# Minibinder variants against a DUF427 domain-containing protein

The target is a DUF427 domain-containing protein from Aurantimonadaceae.

Target sequence: MSQTPAIRIEPEPRAVQILFHDAVIGSTKRALKLIEGSREPVYYIPREDVEMAFFQDSDRTTTCPHKGEARYWSISAEGYAAENAVWSYEQPKEAARAIAGHLAFYPDKVRIAVAEDR

Starting binder: DNLASAKNLLKLLKFNPKKARDWFEVAIEIYKSEGASKRFIEDLKAIKKAADEAGSVQELIRLLEEYIKAQ

Predicted starting complex, target first:
Amino acid sequence: MSQTPAIRIEPEPRAVQILFHDAVIGSTKRALKLIEGSREPVYYIPREDVEMAFFQDSDRTTTCPHKGEARYWSISAEGYAAENAVWSYEQPKEAARAIAGHLAFYPDKVRIAVAEDR
Amino acid sequence: DNLASAKNLLKLLKFNPKKARDWFEVAIEIYKSEGASKRFIEDLKAIKKAADEAGSVQELIRLLEEYIKAQ
């Protein structure tokens, strides 16, 4: 019997930066934080705050029963590459509609820096 | 260290000048969160303010270049 975990999508007003080696590939104060059950939160960055020039199209897709179909990009920058390191739900299901137009990143393939309150 | 952070910031500004002003603000917040000295943060804020008053991304880049040279 499948569970239907609650999806919560909250604004992240703190500054978020995505780095790939020495390249800043995303920078925003308008990230969304997606929380799904007990999983680690995932940051979704508005596409306009991501430097798409570093990305190579990928044929990879996956399907989440709760979020819909994800499409992927690889990153190529600074002489390094990471395959299928970026994903997006371009037409997300209703429960996840807020992340439309946003990109997410694997934390083992990029550095995700979030400004902490001081 | 502060010099390395300033050099990386300069690289960012030259790569994407259209977003330079917004990304400079984000970078300042990230550096502060990572424990950069108060003096360094205030220096970057002063550079940003001067560049904003000039209305020029080119001035932002120039001021940061001069700051790095003075270190």

All structures and effects come from comparing computed models, and none is measured.

## Binder helix 2 and the target's strands

The variant I30R is predicted to bind worse than the starting design. The binder's I30, in helix 2, rests against target A15, Q17, A113, V114 and A115, whereas the arginine variant has no reliably modelled position on the target. This largely nonpolar patch probably offers little to offset the cost of burying a charge.

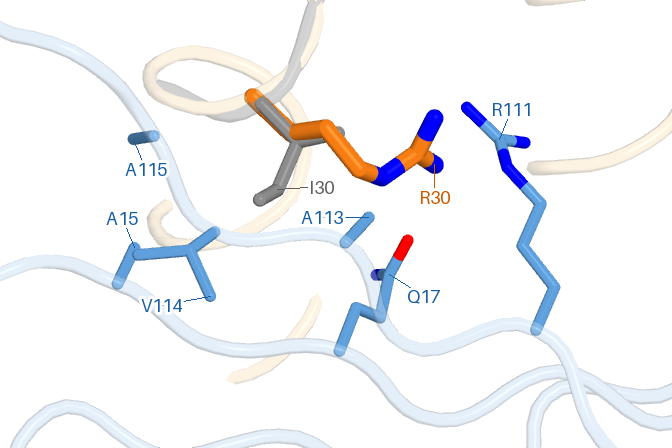
I30R overlaid on the earlier pose near target A15, Q17 and A113, with the old side chain gray, the new one orange and target residues blue. These views use one predicted model apiece and draw its polar contacts as dashes; only those that persist from model to model count as bonds in the text.

Combining W23L with I30F is expected to reduce affinity. The binder's W23, also in helix 2, originally covers target V24, G26 and S27. With both mutations the binding mode becomes uncertain, and their effects cannot be separated.

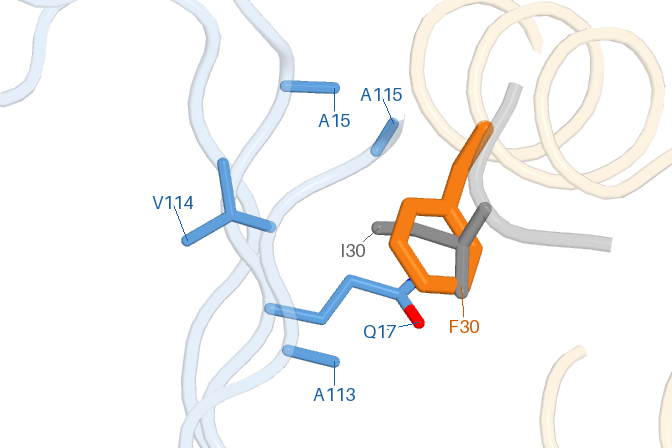
I30F beside target A15, Q17 and A113 to A115.

I30Y alone gives a binder predicted to bind worse. Its contacts cannot be assigned with confidence, but a broad aromatic ring may fit poorly where the compact, branched isoleucine meets the target's strands.

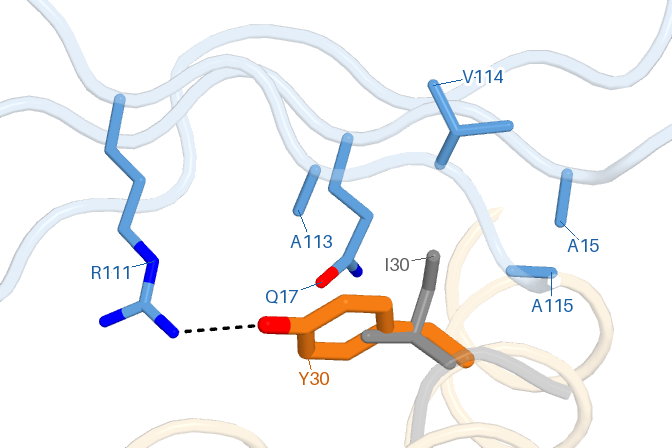
I30Y with target A15, Q17, R111 and A113 to A115.

The pair I30S and G35D lowers the expected affinity. The binder's G35, in a loop, only grazes target R118, and the variant has no dependable pose. Serine probably leaves the nonpolar patch uncovered, although the aspartate may also contribute.

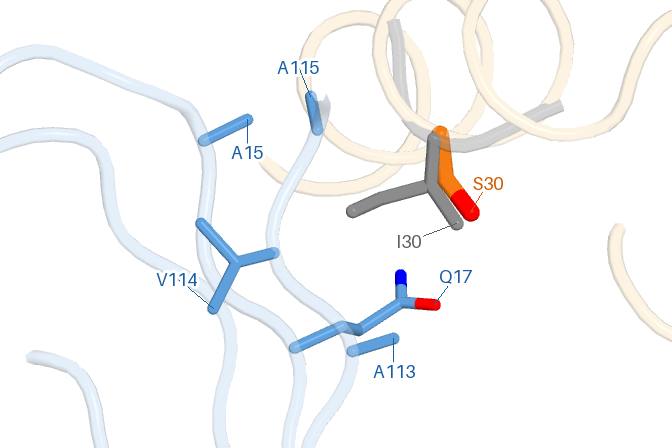
I30S overlaid on the earlier pose, near target A15, Q17 and A115.

With S33Y, binding is predicted to be worse, so the starting design remains the best design so far. The binder's S33 lies against target A115 and hydrogen bonds to the backbone of E116. The tyrosine variant is not placed reliably, perhaps because such a close approach requires a small side chain.

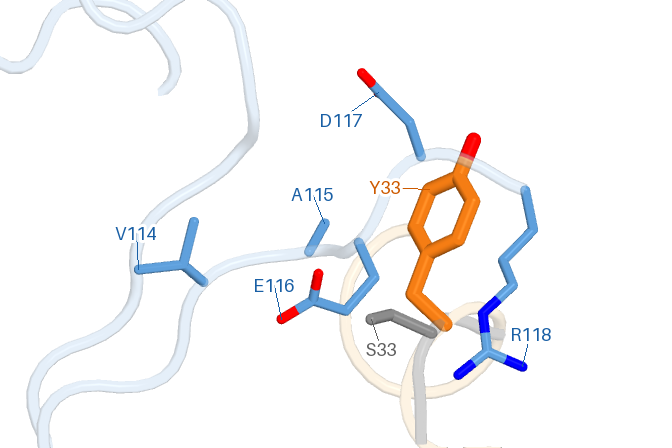
S33Y beside the target stretch from V114 to R118.

W23R is expected to enhance affinity greatly and is carried forward. Where tryptophan covers target V24, G26 and S27, arginine contacts S27, hydrogen bonds to its backbone and forms a salt bridge with target E51. Elsewhere, binder N16 settles against target E51, binder E25 pairs with target K29, and binder V26 reaches target S27. The gain may reflect both the new polar contacts and closer seating once the bulky ring is gone.

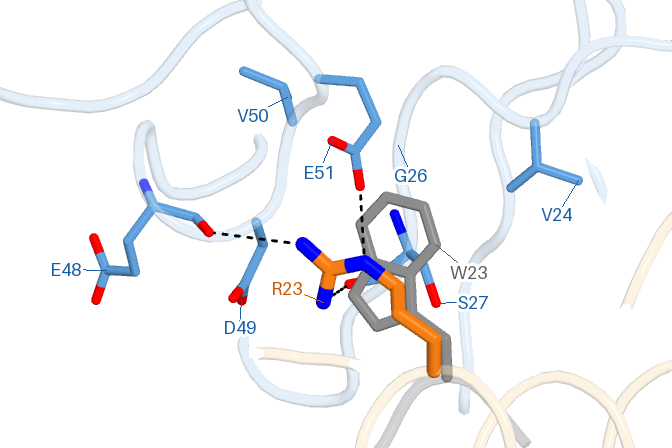
W23R among target V24, G26, S27 and E51.

## Side chains along both binder helices

Together, K11E and L12K are predicted to make binding much worse than in the W23R design. In helix 1, binder K11 sits at the edge of contact with target E78, and L12 leans on target V24. No trustworthy pose emerges for the variant. An acid near E78 and a charge against nonpolar V24 are both plausible causes.

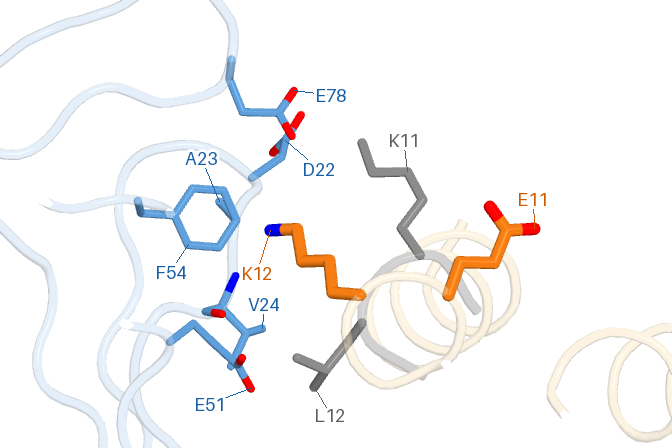
K11E and L12K overlaid on the earlier pose, near target V24 and E78.

E34F causes a large drop in expected affinity. The binder's E34, in helix 2, forms a salt bridge with target R111, while phenylalanine instead meets target A15, Q17 and A113 to A115. Binder F15 gains contact with target A53, and binder N16 loses its packing against target E51. The ring appears to draw the binder into a less favorable position at the expense of the charge pair.

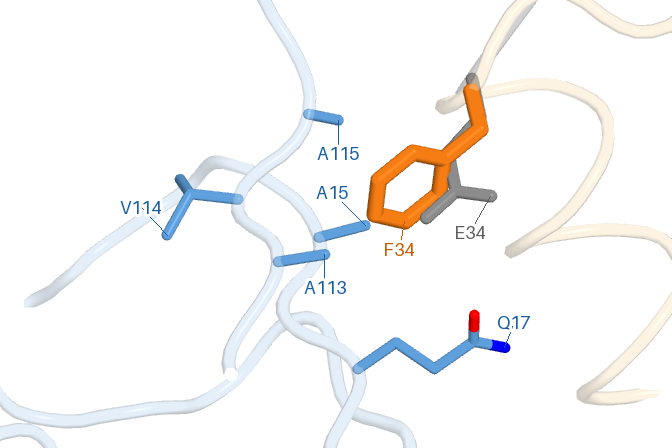
E34F near target A15, Q17 and A113 to A115, with the old binder overlaid on the new pose.

The variant carrying R23E and I30Q is predicted to bind much worse. Its placement is unresolved, so any explanation rests on the old contacts. Glutamate would face target E51 with a like charge, and glutamine would bring a polar amide to the patch that isoleucine covers.

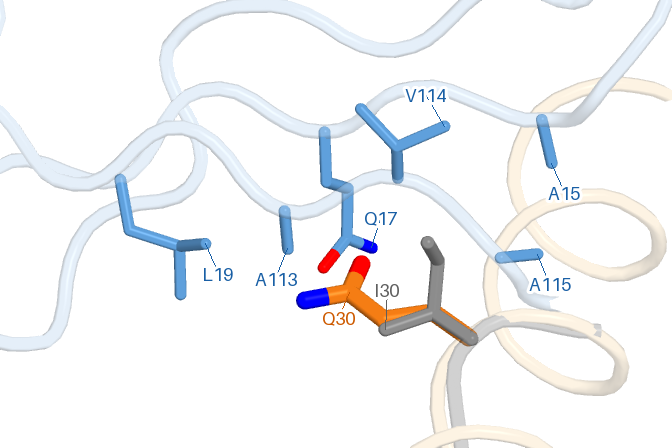
I30Q overlaid on the earlier pose, near target A15, Q17, L19 and A113.

L12A with E29D is predicted to bind much better and becomes the best design so far. Both shorter side chains keep their main partners: binder A12 touches target V24, and binder D29, in helix 2, touches target A15 and retains the salt bridge with K29. Binder N8 now meets target D22, and binder K19 pairs with target D49. Binder R23 gains packing against target E51 but loses its hydrogen bond to the S27 backbone. Trimming may let the helices sit closer, though neither mutation can be credited alone.

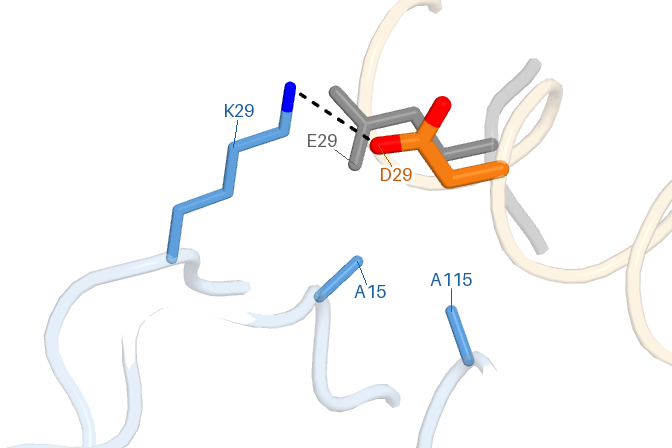
E29D with target A15, K29 and A115.

## The binder's loops and helix 2

Adding E34Y and G35E to this design is expected to reduce affinity. Tyrosine only brushes target R111 and A113, and binder position 35 has no persistent target contact before or after. Loss of the salt bridge to R111 is therefore the likelier cause.

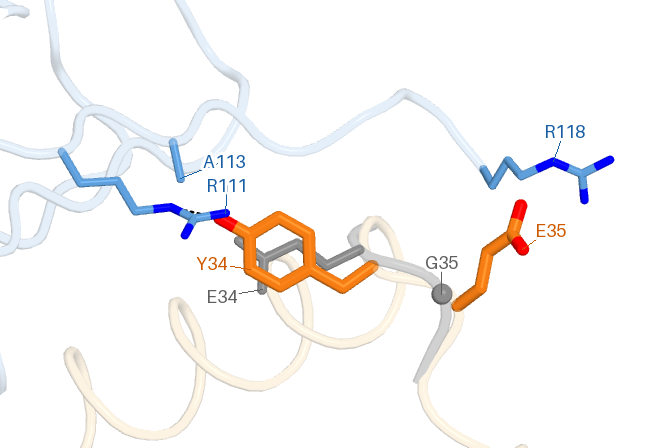
E34Y and G35E near target R111, A113 and R118.

For N16Y, predicted binding is much worse. The binder's N16, in the loop between helices 1 and 2, both touches target E51 and hydrogen bonds to it. Tyrosine keeps only the packing, which suggests that a short, well-placed hydrogen bond donor matters more here than bulk.

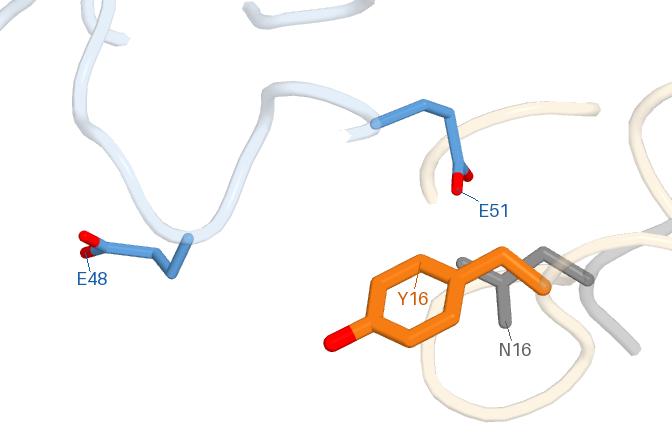
N16Y beside target E48 and E51.

I30L and E34Q together sharply reduce the expected affinity. Leucine retains most of the isoleucine's contacts but misses target Q17, and neutral glutamine gives up the salt bridge to target R111. Binder N8 also leaves target D22, and binder S33 loses its hydrogen bond to the target backbone at E116. Even conservative mutations here appear able to disturb distant contacts.

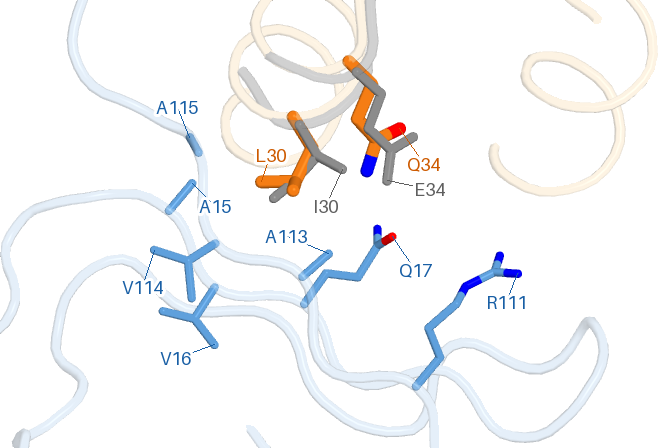
I30L and E34Q with target A15, Q17, R111 and A113 to A115.

The combination of R23N and I30N is predicted to bind far worse. No reliable complex is modelled. Asparagine can reproduce neither the arginine's salt bridge to target E51 nor the isoleucine's nonpolar surface, and either loss could contribute.

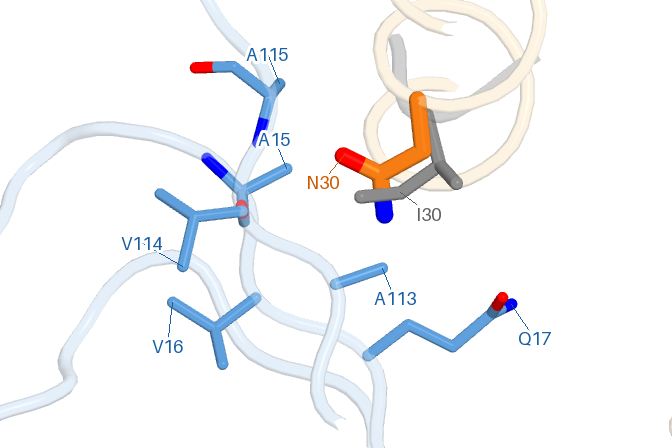
I30N overlaid on the earlier pose, near target A15 to Q17 and A113 to A115.

## The target's helix and neighboring strands

F15R leaves the predicted affinity essentially unchanged and is not kept. The binder's F15, in helix 1, lies against target E51 and F54, while arginine contacts only F54. Binder K19 also comes near the like-charged target R30. The arginine's long aliphatic stem may stand in for the ring.

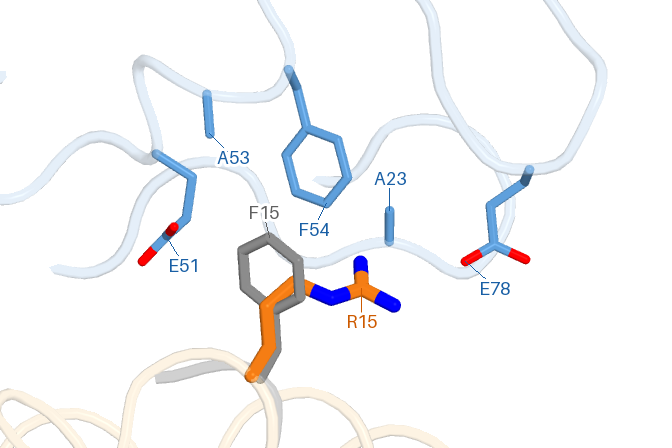
F15R near target E51, A53 and F54.

D29S paired with E34D is expected to bind worse. Serine loses the salt bridge to target K29 and only skims A15 and A115, whereas binder D34 still pairs with target R111. Binder I30 also loses contact with target A15. The missing charge pair is a plausible cause, but the shorter acid at position 34 may share responsibility.

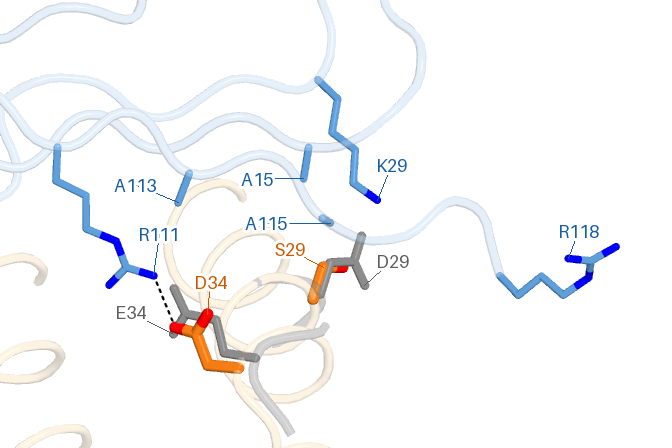
D29S and E34D with target A15, K29, R111 and A115.

With F15R and A27S, binding is predicted to be about the same, and neither mutation is retained. Arginine again contacts target F54, and serine, in helix 2, turns a marginal contact with target Q17 into a hydrogen bond. Binder R23 and V26 gain contacts too, while binder K11 loses its salt bridge with target E78. The gains and losses may cancel.

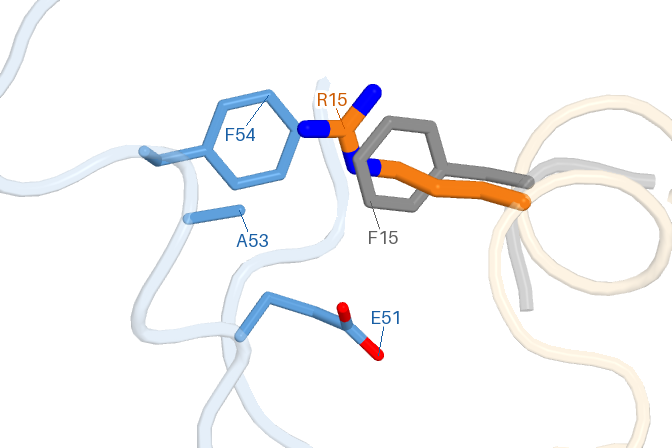
F15R beside target E51, A53 and F54.

N8I combined with R23M is expected to enhance affinity, making this the best design so far. Isoleucine, in helix 1, keeps the contact with target D22. Methionine gives up the salt bridge to target E51 and scarcely reaches S27, while binder F15 gains contact with target A53. These contacts do not readily explain the improvement, but they suggest that the benefit of W23R comes partly from removing tryptophan.

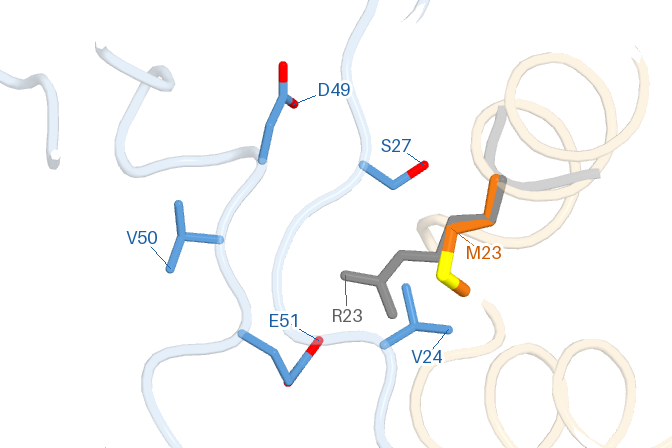
R23M near target V24, S27 and E51.

A27I is predicted to bind much worse and is not adopted. The binder's alanine lies just within reach of target Q17, whereas isoleucine presses against target V24. Binder V26 and I30 gain contacts, but the salt bridges from binder K19 to target D49 and from binder E25 to target K29 disappear. The larger side chain probably tilts helix 2 away from these partners.

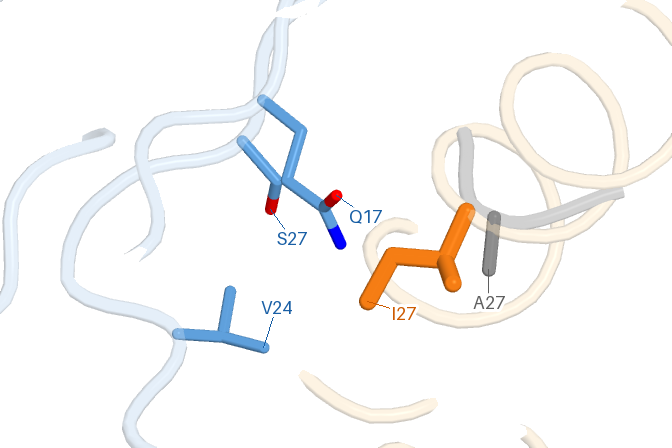
A27I with target Q17, V24 and S27.

## The whole interface

The best design overall carries N8I, L12A, W23M and E29D, and is predicted to bind much better than the starting design.

Final binder: DNLASAKILLKALKFNPKKARDMFEVAIDIYKSEGASKRFIEDLKAIKKAADEAGSVQELIRLLEEYIKAQ

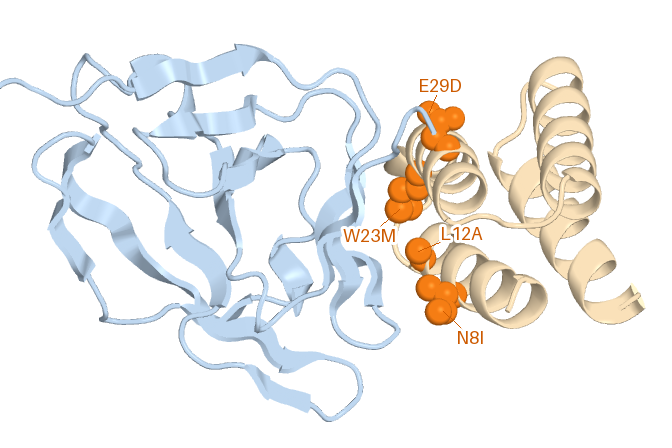
The final complex, with the target pale blue, the binder pale orange and side chains that differ from the start as orange spheres.

The predictions favor a binder that places I30 on the target patch of A15, Q17 and A113 to A115, with V26 and a small S33 nearby. Around this center, they favor acids at binder positions 25 and 29 for target K29, and glutamate at 34 for target R111. Across the interface, binder N16 donates a hydrogen bond to target E51, while binder K11 and K19 pair with target E78 and D49.

Binder position 15 accepts phenylalanine or arginine, and position 23 fares better with arginine than with tryptophan. Methionine at 23 is favored together with isoleucine at 8, as is alanine at 12 together with aspartate at 29. The predictions argue against replacing I30, adding bulk at binder positions 16, 27 or 33, removing the acids at 29 and 34, or combining an acid at 11 with a lysine at 12.